# Editing a nanobody against a HAD family phosphatase

A proline in a surface loop marked the binding site on the target, a HAD family phosphatase from Bacteroidota. The starting nanobody gathered aromatic side chains around this residue and reached across to neighbouring hydrophobic and acidic ones. All structures and binding effects described here were inferred by computation, not observed in experiments.

Target sequence: MYRELYRPHLALIQGLGGFLRQADQSGVLMAIGSAATNFNIDFVLDNLDIRSYFNAIVGAEDVIESKPDPEVFLKGAGLLGVEPESCVVFEDVPKGAEAALNAGMSAIIVTTTHMEEEFANYPNVLFFISDYTDPRLAELF

Starting nanobody: EVQLVESGGGLVQTGDSLRLSCAASGSIESIFYMAWFRQAPGKQRELVARVYRSGSTDYADFAKVRFTISRDTAKQTVYLQMSSLRPEDTAVYYCAVGTLRGAYWGQGTQVTVSS

Structure prediction before any mutation:
């Protein structure tokens, strides 16, 4: 069973609701690992009505080190009670993909603001999606 | 748990062609990509080319014109056809596969391009 970590700005992308529902129905534990404050994370999750999908939230107040340090993702895995190598991180920035690599986690990149070639040298990146309707996501379950 | 066996490296002259191959075996889960990376002396390991399950490919800028990645899904084997080789292509070339449990790496095969 794979574990997933989300950032709050990724919550606005098409298909996220359906993906979160499928992951929840499959018994996948989910967490937020973000540089945003806990107030801003809570604001986004509540406005999108997706908070109940997440079993853990790790925001700026919960860590000492910023990405590419793996602390945010390792703390998330710890709160979920899972091994880092069982985790998949959804990220949209190179420092996030690097943080996932440093945590021993696989990554899937959402191509919102960065080009695919910016992630070319991170071997933990499995593939790229433009939104959460991508059919390859079903292979995670 | 996954084993990768690279072959095809060697010493060649500037302008030559060379074909690398890498066979995957063992406890293979769902493979999302197969790829070639390289590491030149004193440099960091860098992507050369990658082929995804869909058949889509990525190439580093230096490889886009001169190298071709392909795979045989029945044999779980990836190939790198290298053409117009230059001394700066001298490196250890590593086969990699991406899985949900992480990347698996081969031992590397040396490619040396002499002037």
């Amino acid at each position: 069973m794979y574990r997933e970590l989300y950032r709050p700005h990724l919550a606005l992308i098409q298909g996220l609701g359906g993906f979160l529902r499928q992951a929840d129905q499959s018994g996948v534990l989910m967490a937020i690992g973000s540089a945003a404050t806990n107030f801003n994370i809570d604001f986004v999750l509540d406005n999108l009505d997706i908070r109940s999908y997440f079993n853990a939230i790790v925001g700026a107040e919960d860590v000492i080190e910023s990405k590419p340090d793996p602390e945010v993702f390792l703390k998330g895995a710890g709160l979920l009670g899972v091994e880092p190598e069982s985790c998949v991180v959804f990220e949209d920035v190179p420092k996030g993909a690097e943080a996932a690599l440093n945590a021993g986690m696989s990554a899937i990149i959402v191509t919102t603001t960065h080009m695919e070639e910016e992630f070319a040298n991170y071997p933990n990146v499995l593939f790229f999606i433009s939104d959460y309707t991508d059919p390859r996501l079903a292979e995670l379950f | 748990e996954v084993q990768l066996v690279e072959s095809g490296g060697g010493l060649v002259q500037t302008g030559d062609s060379l074909r690398l191959s890498c066979a995957a075996s063992g406890s293979i889960e769902s493979i999302f990509y197969m790829a070639w990376f390289r590491q030149a002396p004193g440099k960091q390991r860098e992507l050369v080319a990658r082929v995804y399950r869909s058949g889509s490919t990525d190439y580093a800028d230096f490889a886009k014109v001169r190298f071709t990645i392909s795979r045989d899904t029945a044999k779980q084997t990836v190939y790198l056809q290298m053409s117009s080789l230059r001394p700066e292509d001298t490196a250890v070339y590593y086969c990699a596969v991406g899985t949900l449990r992480g990347a698996y790496w081969g031992q590397g095969t040396q490619v040396t391009v002499s002037s």

Residues are numbered sequentially along each chain, not by an antibody scheme.

## Phe32→Glu

In the starting binder, Phe32 of CDR1 rested against the target's Leu126 and Phe127. Replacing it with glutamate had a strongly negative predicted effect. The mutant could not be placed reliably on the target, probably because a carboxylate is costly to bury against nonpolar side chains.

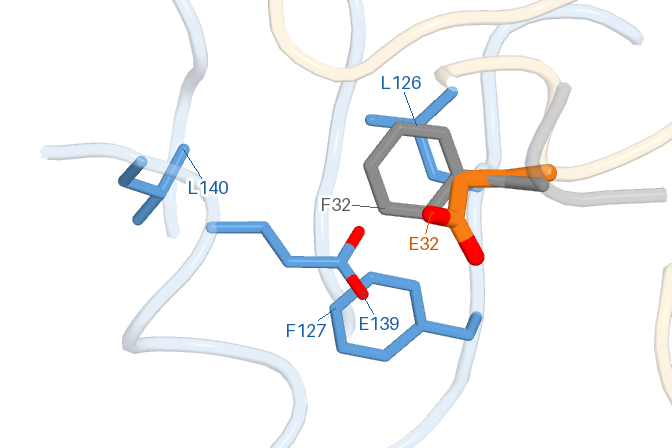
Phe32→Glu, with the old side chain in gray, the new one in orange, and target residues Leu126, Phe127, Glu139 and Leu140 in blue. Each close-up shows one of several predicted models, with close polar atoms joined by dashes; some don't hold up in repeat predictions, and the text doesn't count them.

## Asp58→Val

Valine replaced Asp58 of CDR2, which lay near the like-charged target residue Glu116. The predicted effect was neutral, and aspartate stayed. Valine only grazed target Ala120, while binder Arg50 gained hydrogen bonds to the target backbone at Tyr122 and Val125. Removing the repulsion was apparently not enough.

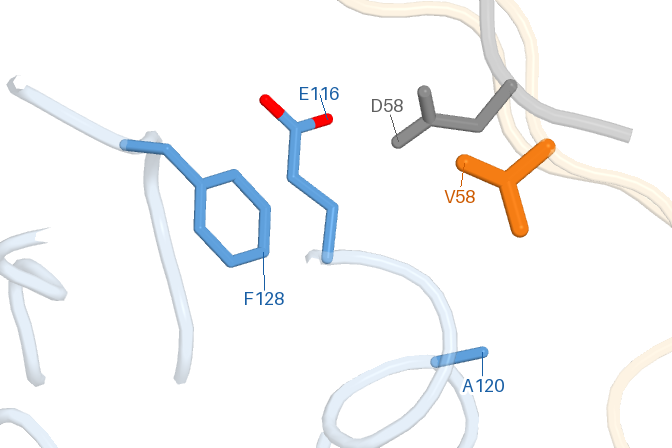
Asp58→Val beside target Glu116, Ala120 and Phe128.

## Arg53→Lys

Arg53 of CDR2, which leaned on target Glu139 and formed a salt bridge with it, became lysine. The prediction hardly moved, so arginine was retained. Lysine lost the packing but preserved the salt bridge, suggesting that charge mattered more than shape here.

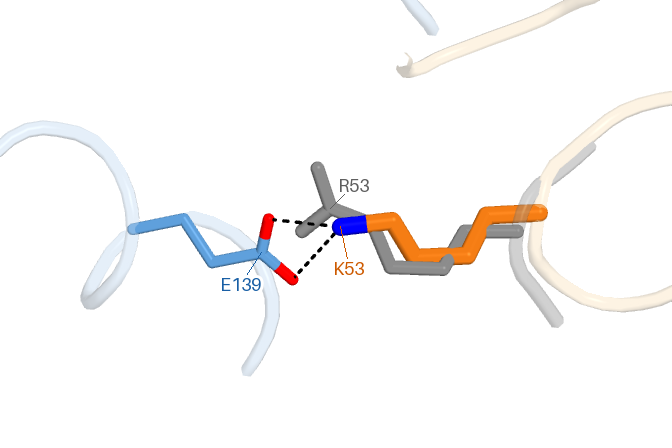
Arg53→Lys beside target Glu139.

## Ser54→Asp

Ser54 of CDR2 had no consistent contact with the target. Changing it to aspartate had a positive predicted effect, and this mutant became the best design so far. Asp54 made only marginal contact with target Arg136, but opposite charges attract over a distance, which may explain the gain.

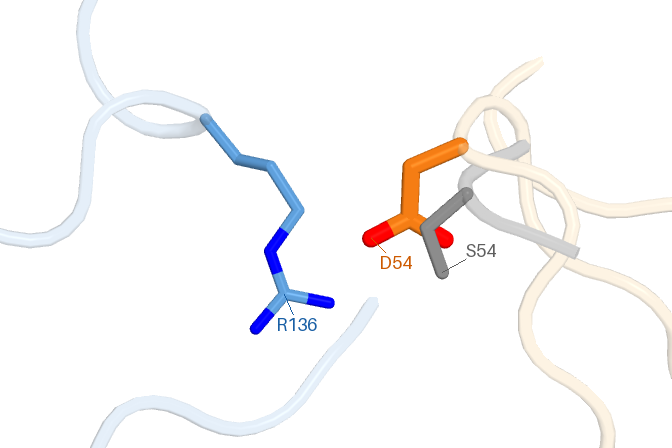
Ser54→Asp with target Arg136.

## Arg50→Trp

Tryptophan replaced Arg50, a CDR2 residue in light contact with target Ala120, Tyr122, Val125 and Phe128. The predicted effect was strongly negative, and the edit was discarded. No dependable binding arrangement emerged. A rigid indole may have been unable to fit where the flexible, charged arginine lay.

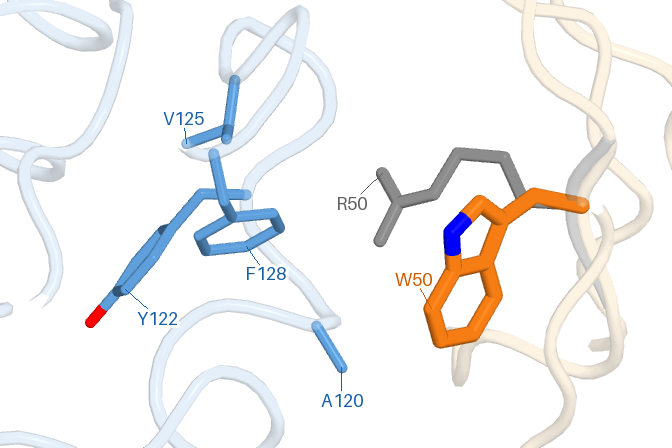
Arg50→Trp laid onto the earlier design's pose, with target Ala120, Tyr122, Val125 and Phe128.

## Phe32→Asn

Binder Phe32, now lying against target Leu126, Phe127 and Glu139, was changed to asparagine. Relative to the best design so far, the predicted effect was negative by a wide margin. The complex again could not be modelled with confidence. Since asparagine is uncharged, loss of the hydrophobic ring was the likeliest cause shared with the glutamate mutant.

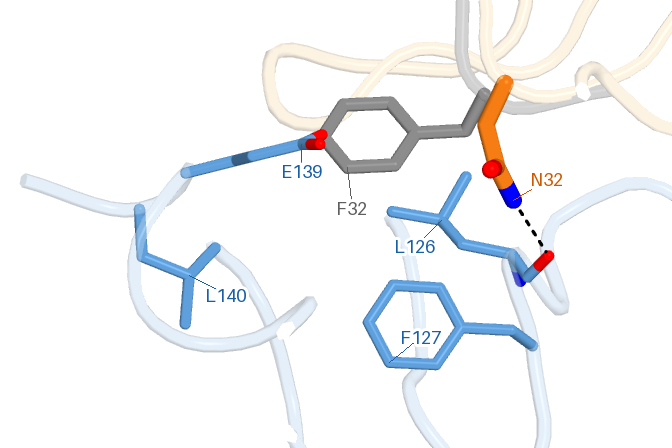
Phe32→Asn among target Leu126, Phe127, Glu139 and Leu140.

## Ser30→Arg and Tyr52→Trp

This mutant combined arginine at Ser30 of CDR1, which had no stable partner, with tryptophan at Tyr52 of CDR2, which lay against target Phe127. Their joint predicted effect was neutral, and neither was kept.

Arg30 packed against target Glu139 and hydrogen-bonded to its backbone, while Trp52 met target Leu126 and Phe128 instead of Phe127. Binder Arg53 lost its packing against Glu139, so the new contacts may simply have replaced old ones.

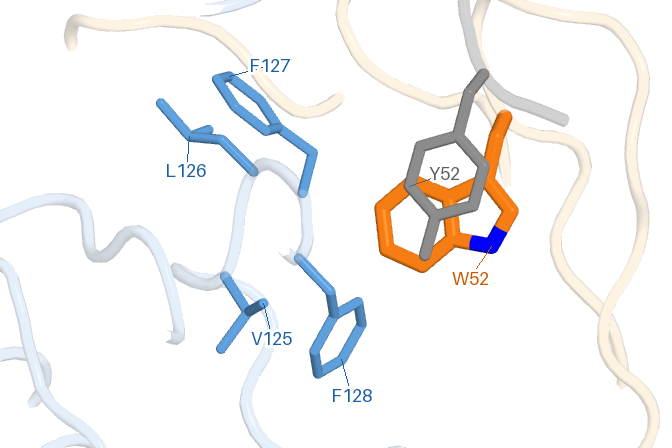
Tyr52→Trp with target Val125, Leu126, Phe127 and Phe128.

## Ala103→Pro

Proline replaced Ala103 of CDR3, which just reached target Pro123. The predicted effect was positive, and the edit joined Asp54 in the best design so far. Pro103 settled against Pro123. Its ring probably supplied more nonpolar surface, and its restricted backbone may also have steadied the loop.

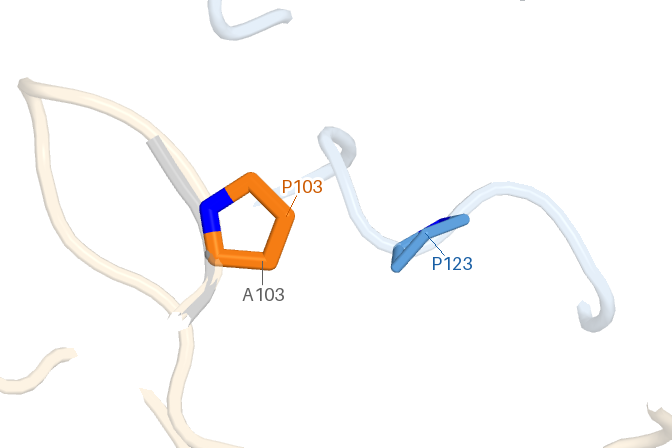
Ala103→Pro beside target Pro123.

## Gly102→Leu

The adjacent binder residue, Gly102, lightly touched target Ser106. Leucine here had a negative predicted effect and was not retained. It reached target Gly104, but binder Thr99 lost its backbone hydrogen bond to Ser106, and binder Leu100 lost its packing against target Leu126. The added bulk or reduced flexibility seemed to have shifted CDR3.

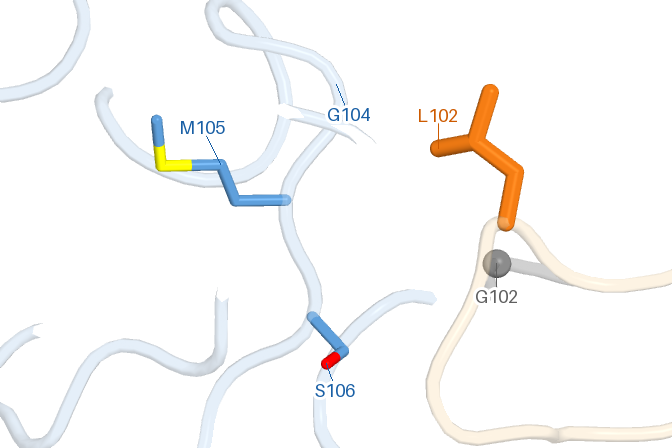
Gly102→Leu with target Gly104, Met105 and Ser106.

## Tyr33→His

Tyr33 of CDR1 both packed against target Pro123 and hydrogen-bonded to its backbone. With histidine in its place, the predicted effect was strongly negative, so tyrosine stayed.

His33 bonded to the target backbone at Pro123 and Val125 and packed against Leu126. Binder Phe37, Arg50 and Pro103 also gained contacts with target Asn121, Ala120 and Asn124, respectively. These additions did not explain the result, although losing the tyrosine ring's contact with Pro123 may have contributed.

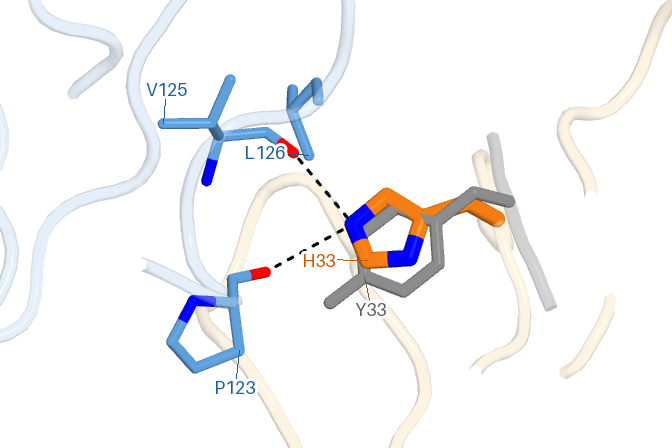
Tyr33→His with target Pro123, Val125 and Leu126.

## Ile28→Thr and Tyr52→Phe

Ile28 of CDR1, which had no lasting target contact, became threonine, while binder Tyr52, resting on target Phe127, became phenylalanine. Together they had a positive predicted effect, and both were carried forward.

Thr28 still had no steady partner. Phe52 spanned target Leu126, Phe127 and Phe128, and binder Asp54 gained a salt bridge to target Arg136. A ring without tyrosine's hydroxyl or tryptophan's bulk plausibly fitted this patch better, but neither edit was tested alone, so the credit belonged to the pair.

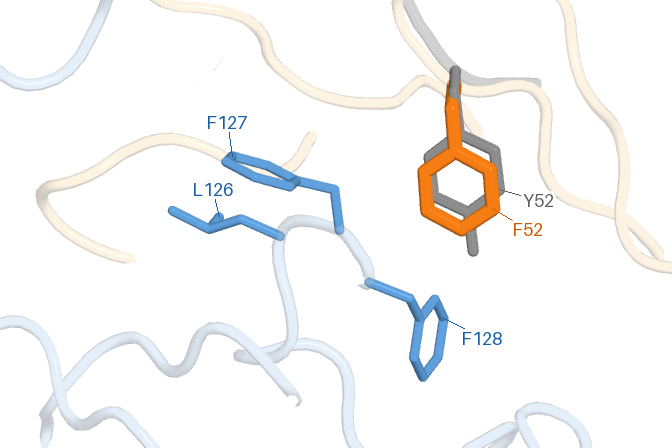
Tyr52→Phe with target Leu126, Phe127 and Phe128.

## Phe32→Tyr

Tyrosine replaced binder Phe32, which by now contacted target Leu126, Phe127 and Leu140. Predicted binding was essentially unchanged, and phenylalanine remained. Tyr32 held on to Leu126 and Phe127, though not Leu140. Set beside the glutamate and asparagine mutants, this suggested that the ring was the important feature.

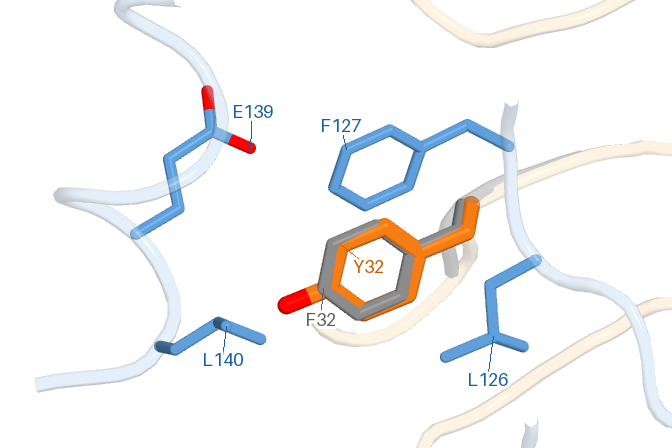
Phe32→Tyr among target Leu126, Phe127, Glu139 and Leu140.

## Asp54→Ile and Thr99→Ile

Isoleucine replaced both binder Asp54, the salt-bridge partner of target Arg136, and Thr99 of CDR3, whose backbone bonded to target Ser106. The predicted effect was large and negative, and both edits were dropped.

Ile54 lay against Arg136 without pairing with its charge, Ile99 merely brushed target Ser106 and Leu126, and binder Arg53 lost its packing against target Glu139. The lost polar interactions were a likely cause, but the two edits' contributions could not be separated.

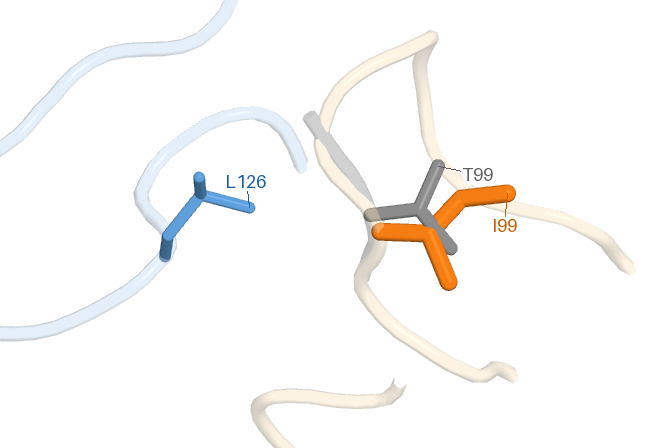
Thr99→Ile beside target Leu126.

## Arg50→Glu

Binder Arg50, loosely surrounded by target Phe119, Ala120, Tyr122, Val125 and Phe128, became glutamate. A strongly negative predicted effect followed, and arginine stayed. As with tryptophan, no reliable complex was obtained. Neither replacement could match arginine's array of hydrogen-bond donors, which probably suited the backbone carbonyls of this target loop.

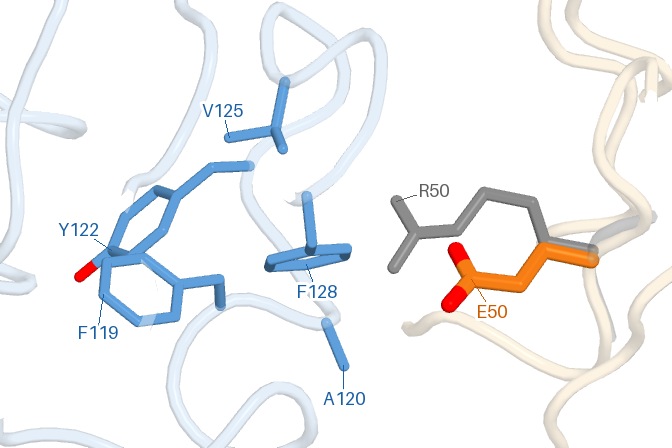
Arg50→Glu laid onto the earlier design's pose, with target Phe119, Ala120, Tyr122, Val125 and Phe128.

## Asp58→Leu

Binder Asp58, still close to the negative charge of target Glu116, was changed to leucine. The predicted effect was positive, making this mutant the best design so far.

Leu58 packed against target Glu116, Glu117 and Phe128. Binder Tyr33 gained contact with target Leu126, and binder Arg50 gained hydrogen bonds to the target backbone at Ala120 and Tyr122. Valine had also removed the charge, so leucine's longer reach may have made the difference, although the two were tested in different backgrounds.

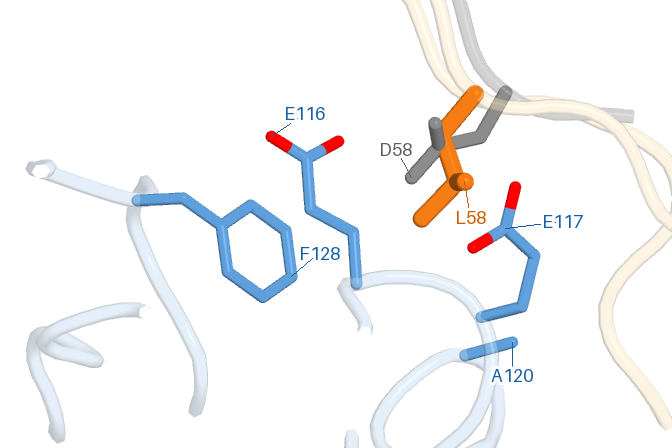
Asp58→Leu with target Glu116, Glu117, Ala120 and Phe128.

## Gly98→Leu

Leucine replaced Gly98 of CDR3, which made glancing contact with target Leu126. The predicted effect proved strongly negative, and glycine was kept. Leu98 contacted the target from Pro123 through Leu126, but binder Phe32 and Tyr33 lost their packing against target Leu140 and Leu126, respectively. Binder Arg50 also lost its bond to the backbone of target Val125. The new side chain probably acted as a wedge.

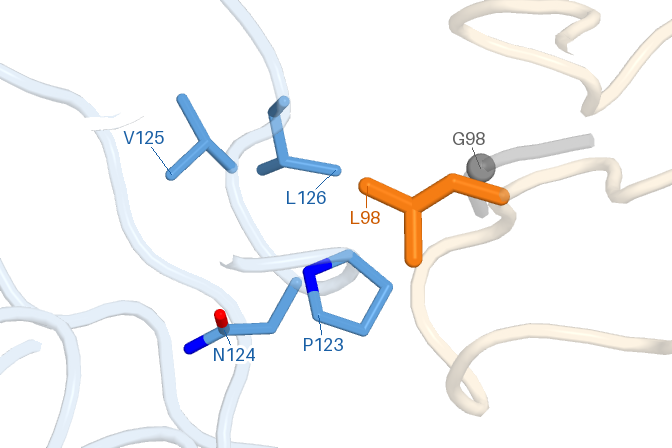
Gly98→Leu with target Pro123, Asn124, Val125 and Leu126.

## Ile28→Thr, Tyr52→Phe, Ser54→Asp, Asp58→Leu and Ala103→Pro together

The best design overall carried these five edits. Their combined predicted effect relative to the starting nanobody was strongly positive, and the interface was modelled with confidence.

Final nanobody: EVQLVESGGGLVQTGDSLRLSCAASGSTESIFYMAWFRQAPGKQRELVARVFRDGSTLYADFAKVRFTISRDTAKQTVYLQMSSLRPEDTAVYYCAVGTLRGPYWGQGTQVTVSS

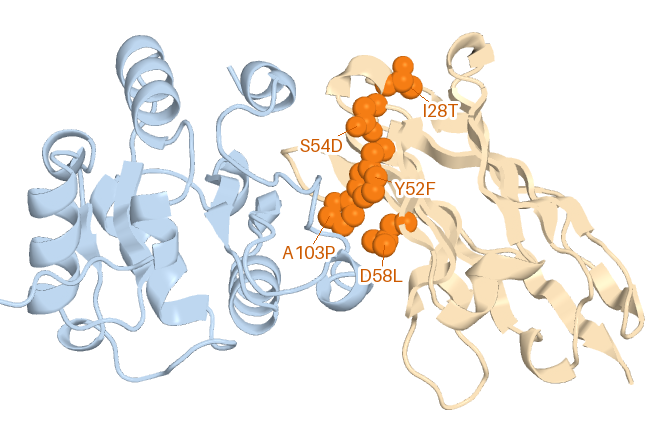
The whole final complex, with the target in pale blue, the binder in pale orange, and side chains that differ from the start as orange spheres.

## What this target wanted from a binder

The predictions favored nonpolar cover for the target's Pro123 and its Leu126–Phe128 stretch. Binder Tyr33, Phe37, Pro103 and Trp105 surrounded the proline. The stretch was served by an aromatic ring at binder position 32, by Phe52 (tested only alongside Thr28), and by leucines at 58 and 100.

Among polar contacts, the predictions favored arginine at binder position 50 to bond with the target's loop backbone, a positive residue at 53 facing target Glu139, and aspartate at 54 facing target Arg136. The best model also paired binder Lys64 with target Glu117 and preserved backbone hydrogen bonds from binder Leu47 to target Asn121 and from binder Thr99 and Leu100 to target Ser106.

On the binder, the predictions disfavored non-aromatic polar residues at 32, histidine at 33, tryptophan or glutamate at 50, paired isoleucines at 54 and 99, and leucine in place of Gly98 or Gly102. A new contact appeared to be worth having only if the surrounding ones survived it.